Target, a nuclear transport factor 2-like protein from Comatulida: MTAANPDPSQLLAQQFTGYFYEKFQSNREQLAPLFEETSTMTFEGACFKGREQIMAKLMSLPMNMQRILSTADCQALDNTFFIVFIVGQVKSDDDHPHGFAETFLLKNVNGQISIMNSFFRLILHNV

Starting binder, a 112-residue nanobody: EVQLVESGGGLVQAGGSLRLSCVASGITIGKSLIAWYRQPPGNERDWVATIMFSQTQYADSVKGRFTVSRDNAKNTLYLQMNSLEPEDTATYYCWDFFNEIWGQGTLVTVSS

Numbering is sequential along each chain, with no antibody scheme applied. The target site is largely helical, running from P8 to E22 and including L34. Beside it lie the strand residues F82, N108, Q112 and I113, and loop residues such as N5, N79 and G111. All structures and binding effects here are computed, not measured. Each round mutates the template, the best binder so far.

## Round 1

F97I/F98L changes two CDR3 rings. F97 contacts target P8, S9, L12 and F82, while F98 contacts target L12, F82, N108, G111 and I113. The variant is predicted to bind about as well as the template, which stays. L98 keeps all five partners and I97 keeps only P8. New binder contacts with target N110 and Q15 may offset the loss.

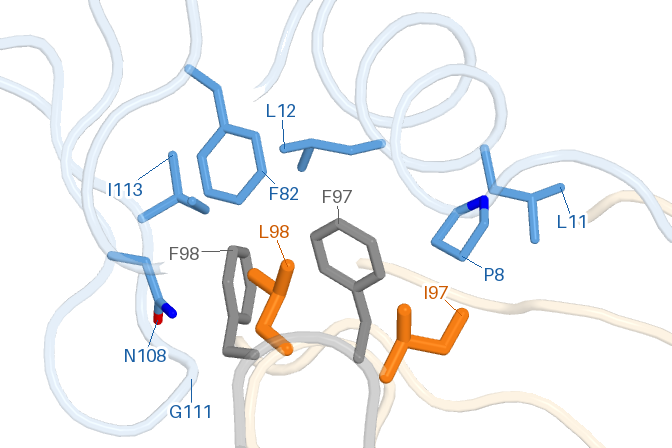
F97I/F98L near target P8, L12, F82 and I113, with old side chains gray, new ones orange and target residues blue. These views use one predicted model apiece and draw its polar contacts as dashes; the text goes by what most predictions agree on, which may be fewer bonds.

## Round 2

K31R/L33M alters CDR1, where K31 rests against target Q112 and L33 against target L12. The likely effect is stronger predicted binding, and both mutations enter the template. R31 keeps Q112, while M33 spans L11 and L12. The binder also gains hydrogen bonds to target Q15 and N79, though its F97 leaves S9 and L12. Methionine's longer, flexible chain plausibly suits the leucine pair, but neither mutation is isolated.

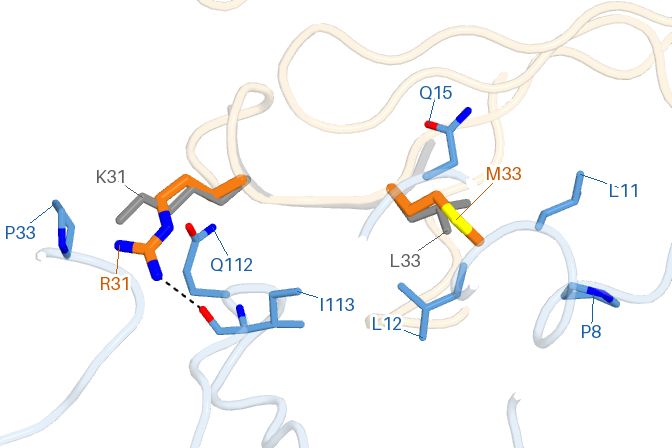
K31R/L33M beside target L11, L12 and Q112.

## Round 3

Q57Y/N99D replaces CDR2's Q57, which hydrogen-bonds to target Q14 and Q15, and CDR3's N99, which grazes target N110 and G111. The pair yields a looser binder in the model and is dropped. Y57 lies against both glutamines without bonding to them, and D99 has no lasting contact. Losing the amide-to-amide bonds may contribute.

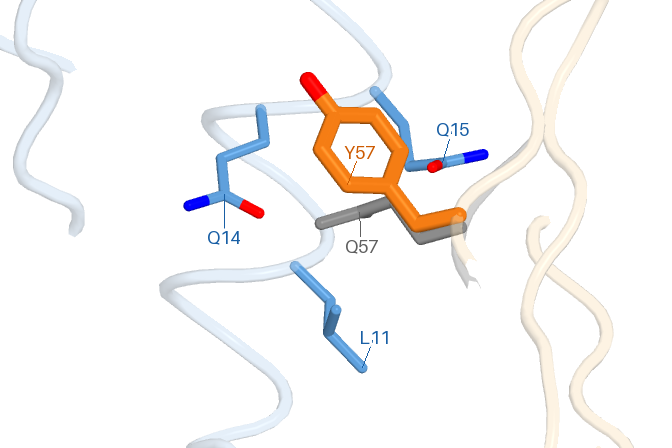
Q57Y beside target L11, Q14 and Q15.

## Round 4

Next is S32A/M52L. In CDR1, S32 only brushes target G111. In CDR2, M52 contacts target L12, Q15 and I113, with a backbone hydrogen bond to Q15. Predicted binding rises, and both mutations join the template. A32 remains peripheral, L52 sits against target Q15 and F16, and binder Q57 loses its bond to Q15. Leucine may fit this spot better, but the contacts alone do not explain the gain.

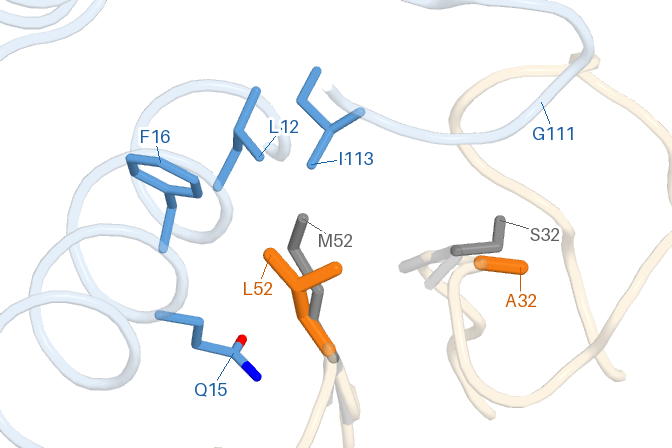
S32A/M52L among target L12, Q15, F16 and G111.

## Round 5

S54H/Q55H changes two CDR2 residues that hydrogen-bond to target E22. Q55 also lies along target Q15, G18 and Y19, its backbone bonded to Q15. Modelled engagement wanes sharply, so the template stands. Both histidines bond to E22 and H54 adds Y19, but H55 no longer packs against Q15. Two rigid rings may fit this helix face poorly despite the retained bonds.

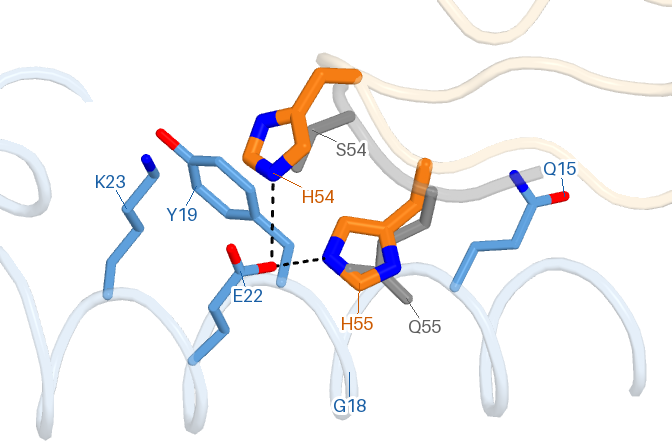
S54H/Q55H facing target Q15, Y19 and E22.

## Round 6

Q55N/F98I shortens Q55, which reaches from target Q15 to E22, and replaces F98, which has its five partners and now a backbone bond to target N108. The computed verdict is strongly detrimental, and neither is kept. N55 contacts only Q15, and binder S54 also loses E22. I98 gives up L12 and the N108 bond. Insufficient reach at either position could be responsible.

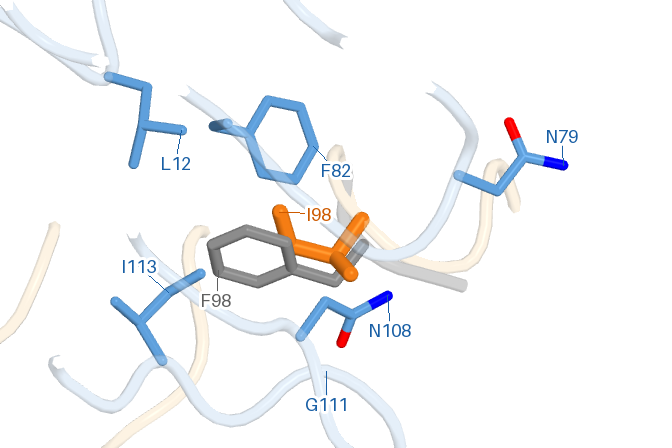
F98I near target L12, F82, N108 and I113.

## Round 7

M33A/F53V trims M33, on target L11 and L12, and CDR2's F53, on target Y19, L34 and I113. This variant is predicted to bind far worse and is discarded. It has no reliable modelled placement, so new contacts cannot be read. Removing so much hydrophobic bulk probably leaves both patches poorly filled.

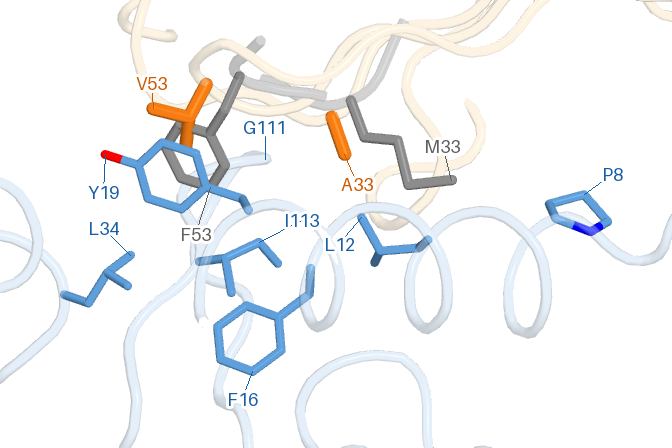
M33A/F53V near target L12, Y19, L34 and I113.

## Round 8

In R31Y/F97L, the outgoing R31 contacts target Q112 and, in this template, hydrogen-bonds to the backbone of target I113. F97 touches target P8 and F82. The expected effect is weaker binding, so the template is unchanged. Y31 keeps Q112 without the hydrogen bond, and L97 keeps only P8. Since round 1 tolerates a smaller residue at 97, the arginine is the likelier loss.

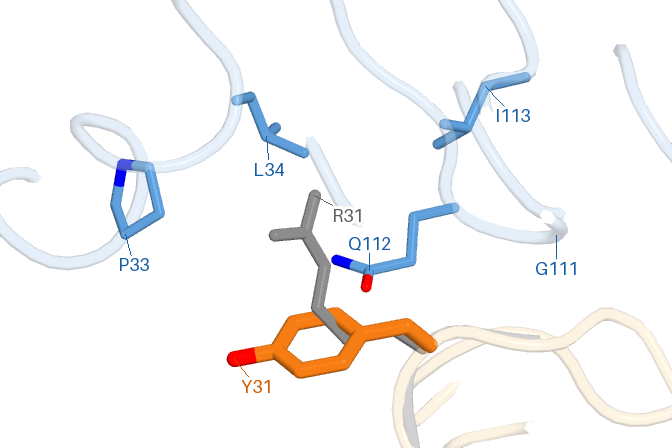
R31Y beside target Q112 and I113.

## Round 9

L52I/F98R changes L52, against target Q15 and F16, and F98, in the pocket lined by target L12, F82 and I113. The result is a much looser predicted binder, which is set aside. The model cannot place it with confidence. A charge in that hydrophobic pocket is a plausible cause, though isoleucine's different branching may also matter.

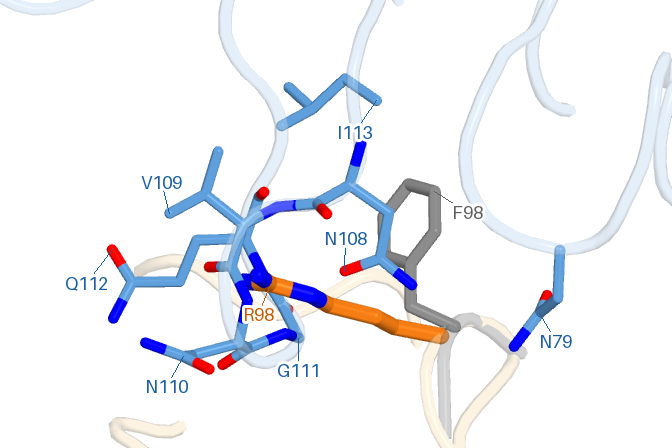
F98R laid onto the template's pose, near target N108, G111 and I113.

## Round 10

F53W/F98Y enlarges the ring on target Y19, L34 and I113 and adds a hydroxyl to the ring between target L12 and N108. Binding drops steeply, per the model, and the template stays. W53 gains target F16 while binder L52 loses it, and Y98 loses L12 and the N108 bond. The larger rings may displace neighbouring contacts.

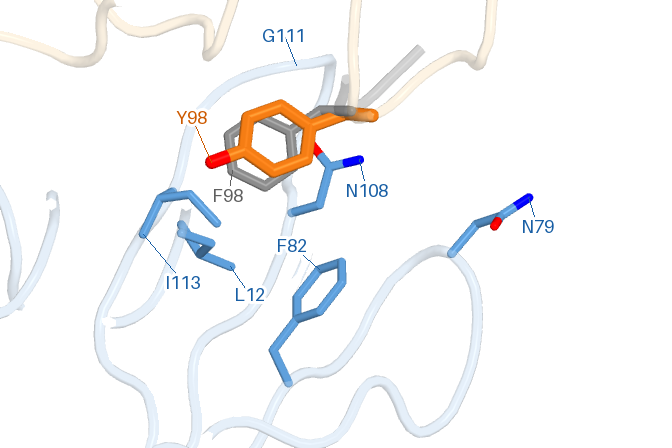
F98Y near target L12, F82, N108 and I113.

## Round 11

A32L/F53E replaces A32, at the edge of target G111, and F53, on target Y19, L34 and I113. Predicted engagement falls greatly, and the pair is rejected. L32 makes fuller contact with G111, but E53 retains only Y19, and binder F98 loses its bond to target N108. A carboxylate is probably a poor partner for leucine and isoleucine.

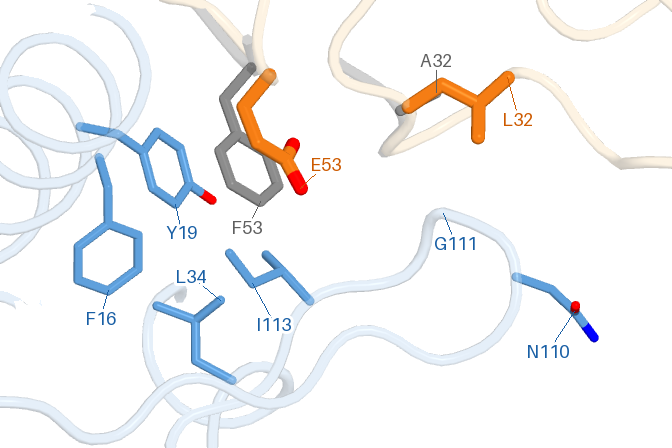
A32L/F53E near target Y19, L34, G111 and I113.

## Round 12

M33L/L52M restores two starting residues, replacing M33 on target L11 and L12 and L52 on target Q15 and F16. The modelled verdict is heavily detrimental, so the template holds. L33 loses L11, while M52 touches L12, Q15 and F16. This suggests that M33, L52 or both matter to the earlier gains, and that touching F16 is not enough.

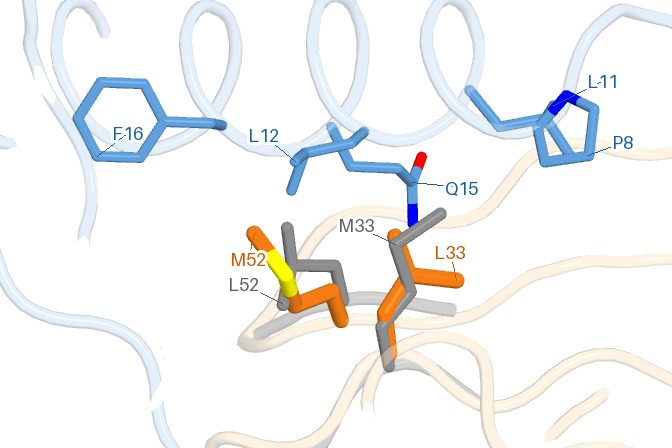
M33L/L52M beside target L11, L12, Q15 and F16.

## Round 13

R31Y/T50N changes R31, with its bond to target I113, and CDR2's T50, which lies against target Q15 and bonds to it through the backbone. The variant is predicted to bind worse and is not kept. N50 gains target L11 and another bond to Q15, but stops packing against Q15. Y31 again lacks the I113 bond, a loss shared with round 8 that may explain both results.

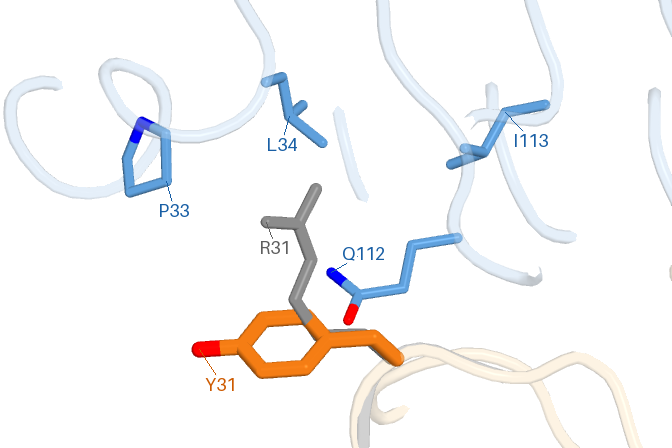
R31Y near target P33, Q112 and I113.

## Round 14

R31L/M33W replaces R31, at target Q112 and I113, and M33, over target L11 and L12. Binding is expected to weaken, and the template remains. L31 cannot donate the side-chain bond to I113. W33 adds target P8 and a bond to Q15, but binder W95, F97 and F98 lose target P8, F82 and L12, respectively. The indole may be crowding CDR3.

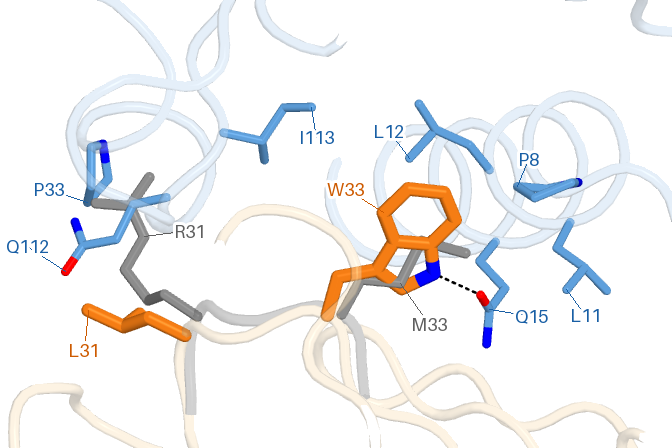
R31L/M33W near target P8, L11, L12 and Q112.

## Round 15

N99L/E100D alters CDR3, where N99 skims target G111 and E100 hydrogen-bonds to target N79. The pair yields a predicted binder roughly equivalent to the template, which is retained. L99 settles against target N110 and G111, while the shorter D100 has no stable contact. The changes may cancel, or both positions may matter little.

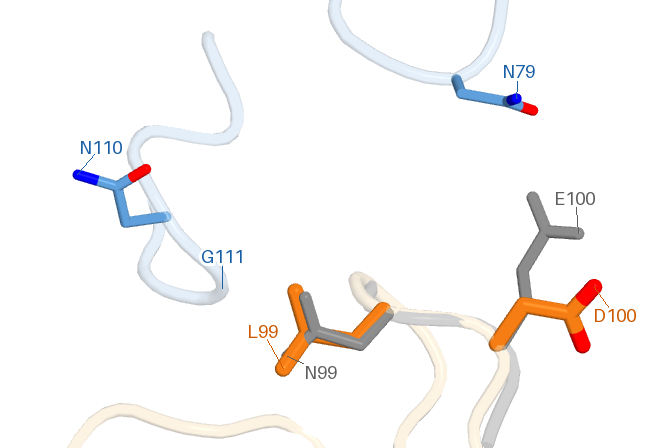
N99L/E100D beside target N79, N110 and G111.

## Round 16

F97Y/F98I changes F97, on target P8 and F82, and its neighbour F98, which spans target L12 to N108. Computed binding drops sharply, and neither mutation carries forward. Y97 picks up L12, but I98 loses it along with the N108 bond, and binder F53 leaves target I113, as in round 6. Since leucine keeps all five partners in round 1, isoleucine's branching next to the backbone may be the problem.

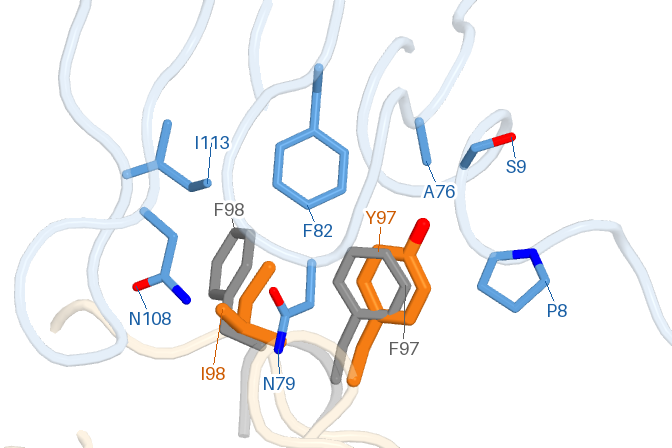
F97Y/F98I near target P8, F82, N108 and I113.

## Round 17

I51Q/Q55R replaces CDR2's I51, which hardly meets target Q15, and Q55, which runs along target Q15, G18 and Y19 to E22. Modelled engagement wanes, leaving the template in place. Q51 stays marginal. R55 forms a salt bridge with E22 but stops packing against Q15, as does binder T50, and binder S54 loses E22. The charge pair may not repay those losses.

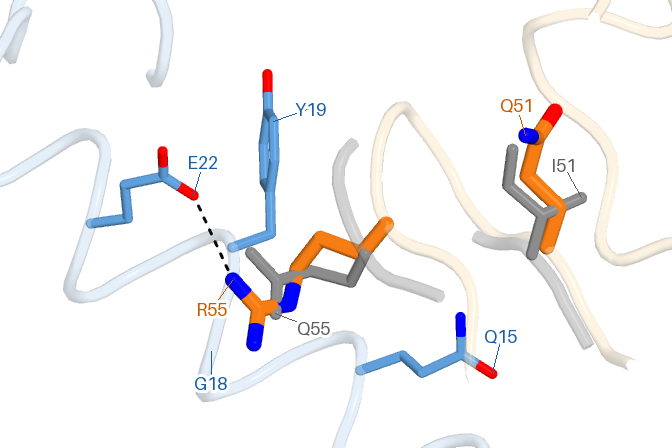
I51Q/Q55R facing target Q15, Y19 and E22.

## Round 18

S54Y/Q55R replaces both of the binder's hydrogen-bond partners for target E22. The predicted verdict is strongly detrimental, and the template stands. Y54 bonds to E22 and lies against target Y19, E22 and K23. R55 again forms the salt bridge, while it and binder T50 lose their packing against target Q15. As in round 5, a ring at 54 may be too bulky despite its added contacts.

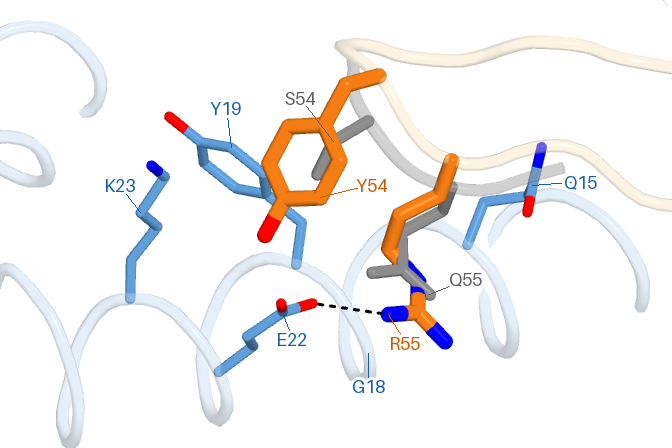
S54Y/Q55R facing target Y19, E22 and K23.

## What the target wants

The best design is the round 4 template: EVQLVESGGGLVQAGGSLRLSCVASGITIGRAMIAWYRQPPGNERDWVATILFSQTQYADSVKGRFTVSRDNAKNTLYLQMNSLEPEDTATYYCWDFFNEIWGQGTLVTVSS

It carries K31R/S32A/L33M/M52L and is predicted to bind far better than the start, with a confidently modelled interface.

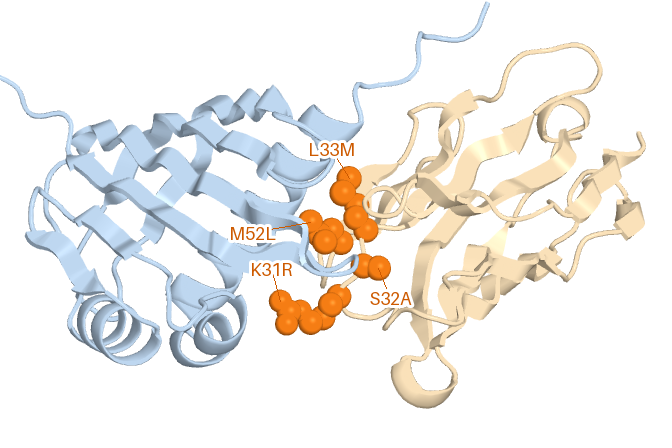
The whole final complex, with the target pale blue, the binder pale orange and side chains that differ from the start as orange spheres.

Every round changes two residues, so single-position preferences are inferences. The predictions favor well-fitted hydrophobic side chains at the centre: M33 over target L11 and L12, L52 against target Q15 and F16, F53 on target Y19, L34 and I113, and F98 between target L12, F82 and I113. Leucine at 98 appears tolerable in the starting background.

Around that core, they favor polar residues of the right length: R31 for the target I113 backbone, a small S54 and a longer Q55 for target E22, and Q57 for target Q14. Binder T50 on target Q15, R45 and W47 on the target's N-terminal loop, and W95 on target P8 complete the footprint. Positions 97, 99 and 100 look more forgiving.

The predictions disfavor variants with charge at 53 or 98, a smaller or larger residue at 53, isoleucine or tyrosine at 98, rings at 54, or replacements for M33 or Q55. Extra contacts, even a salt bridge, bring no predicted benefit in the variants where they come at the cost of the existing fit.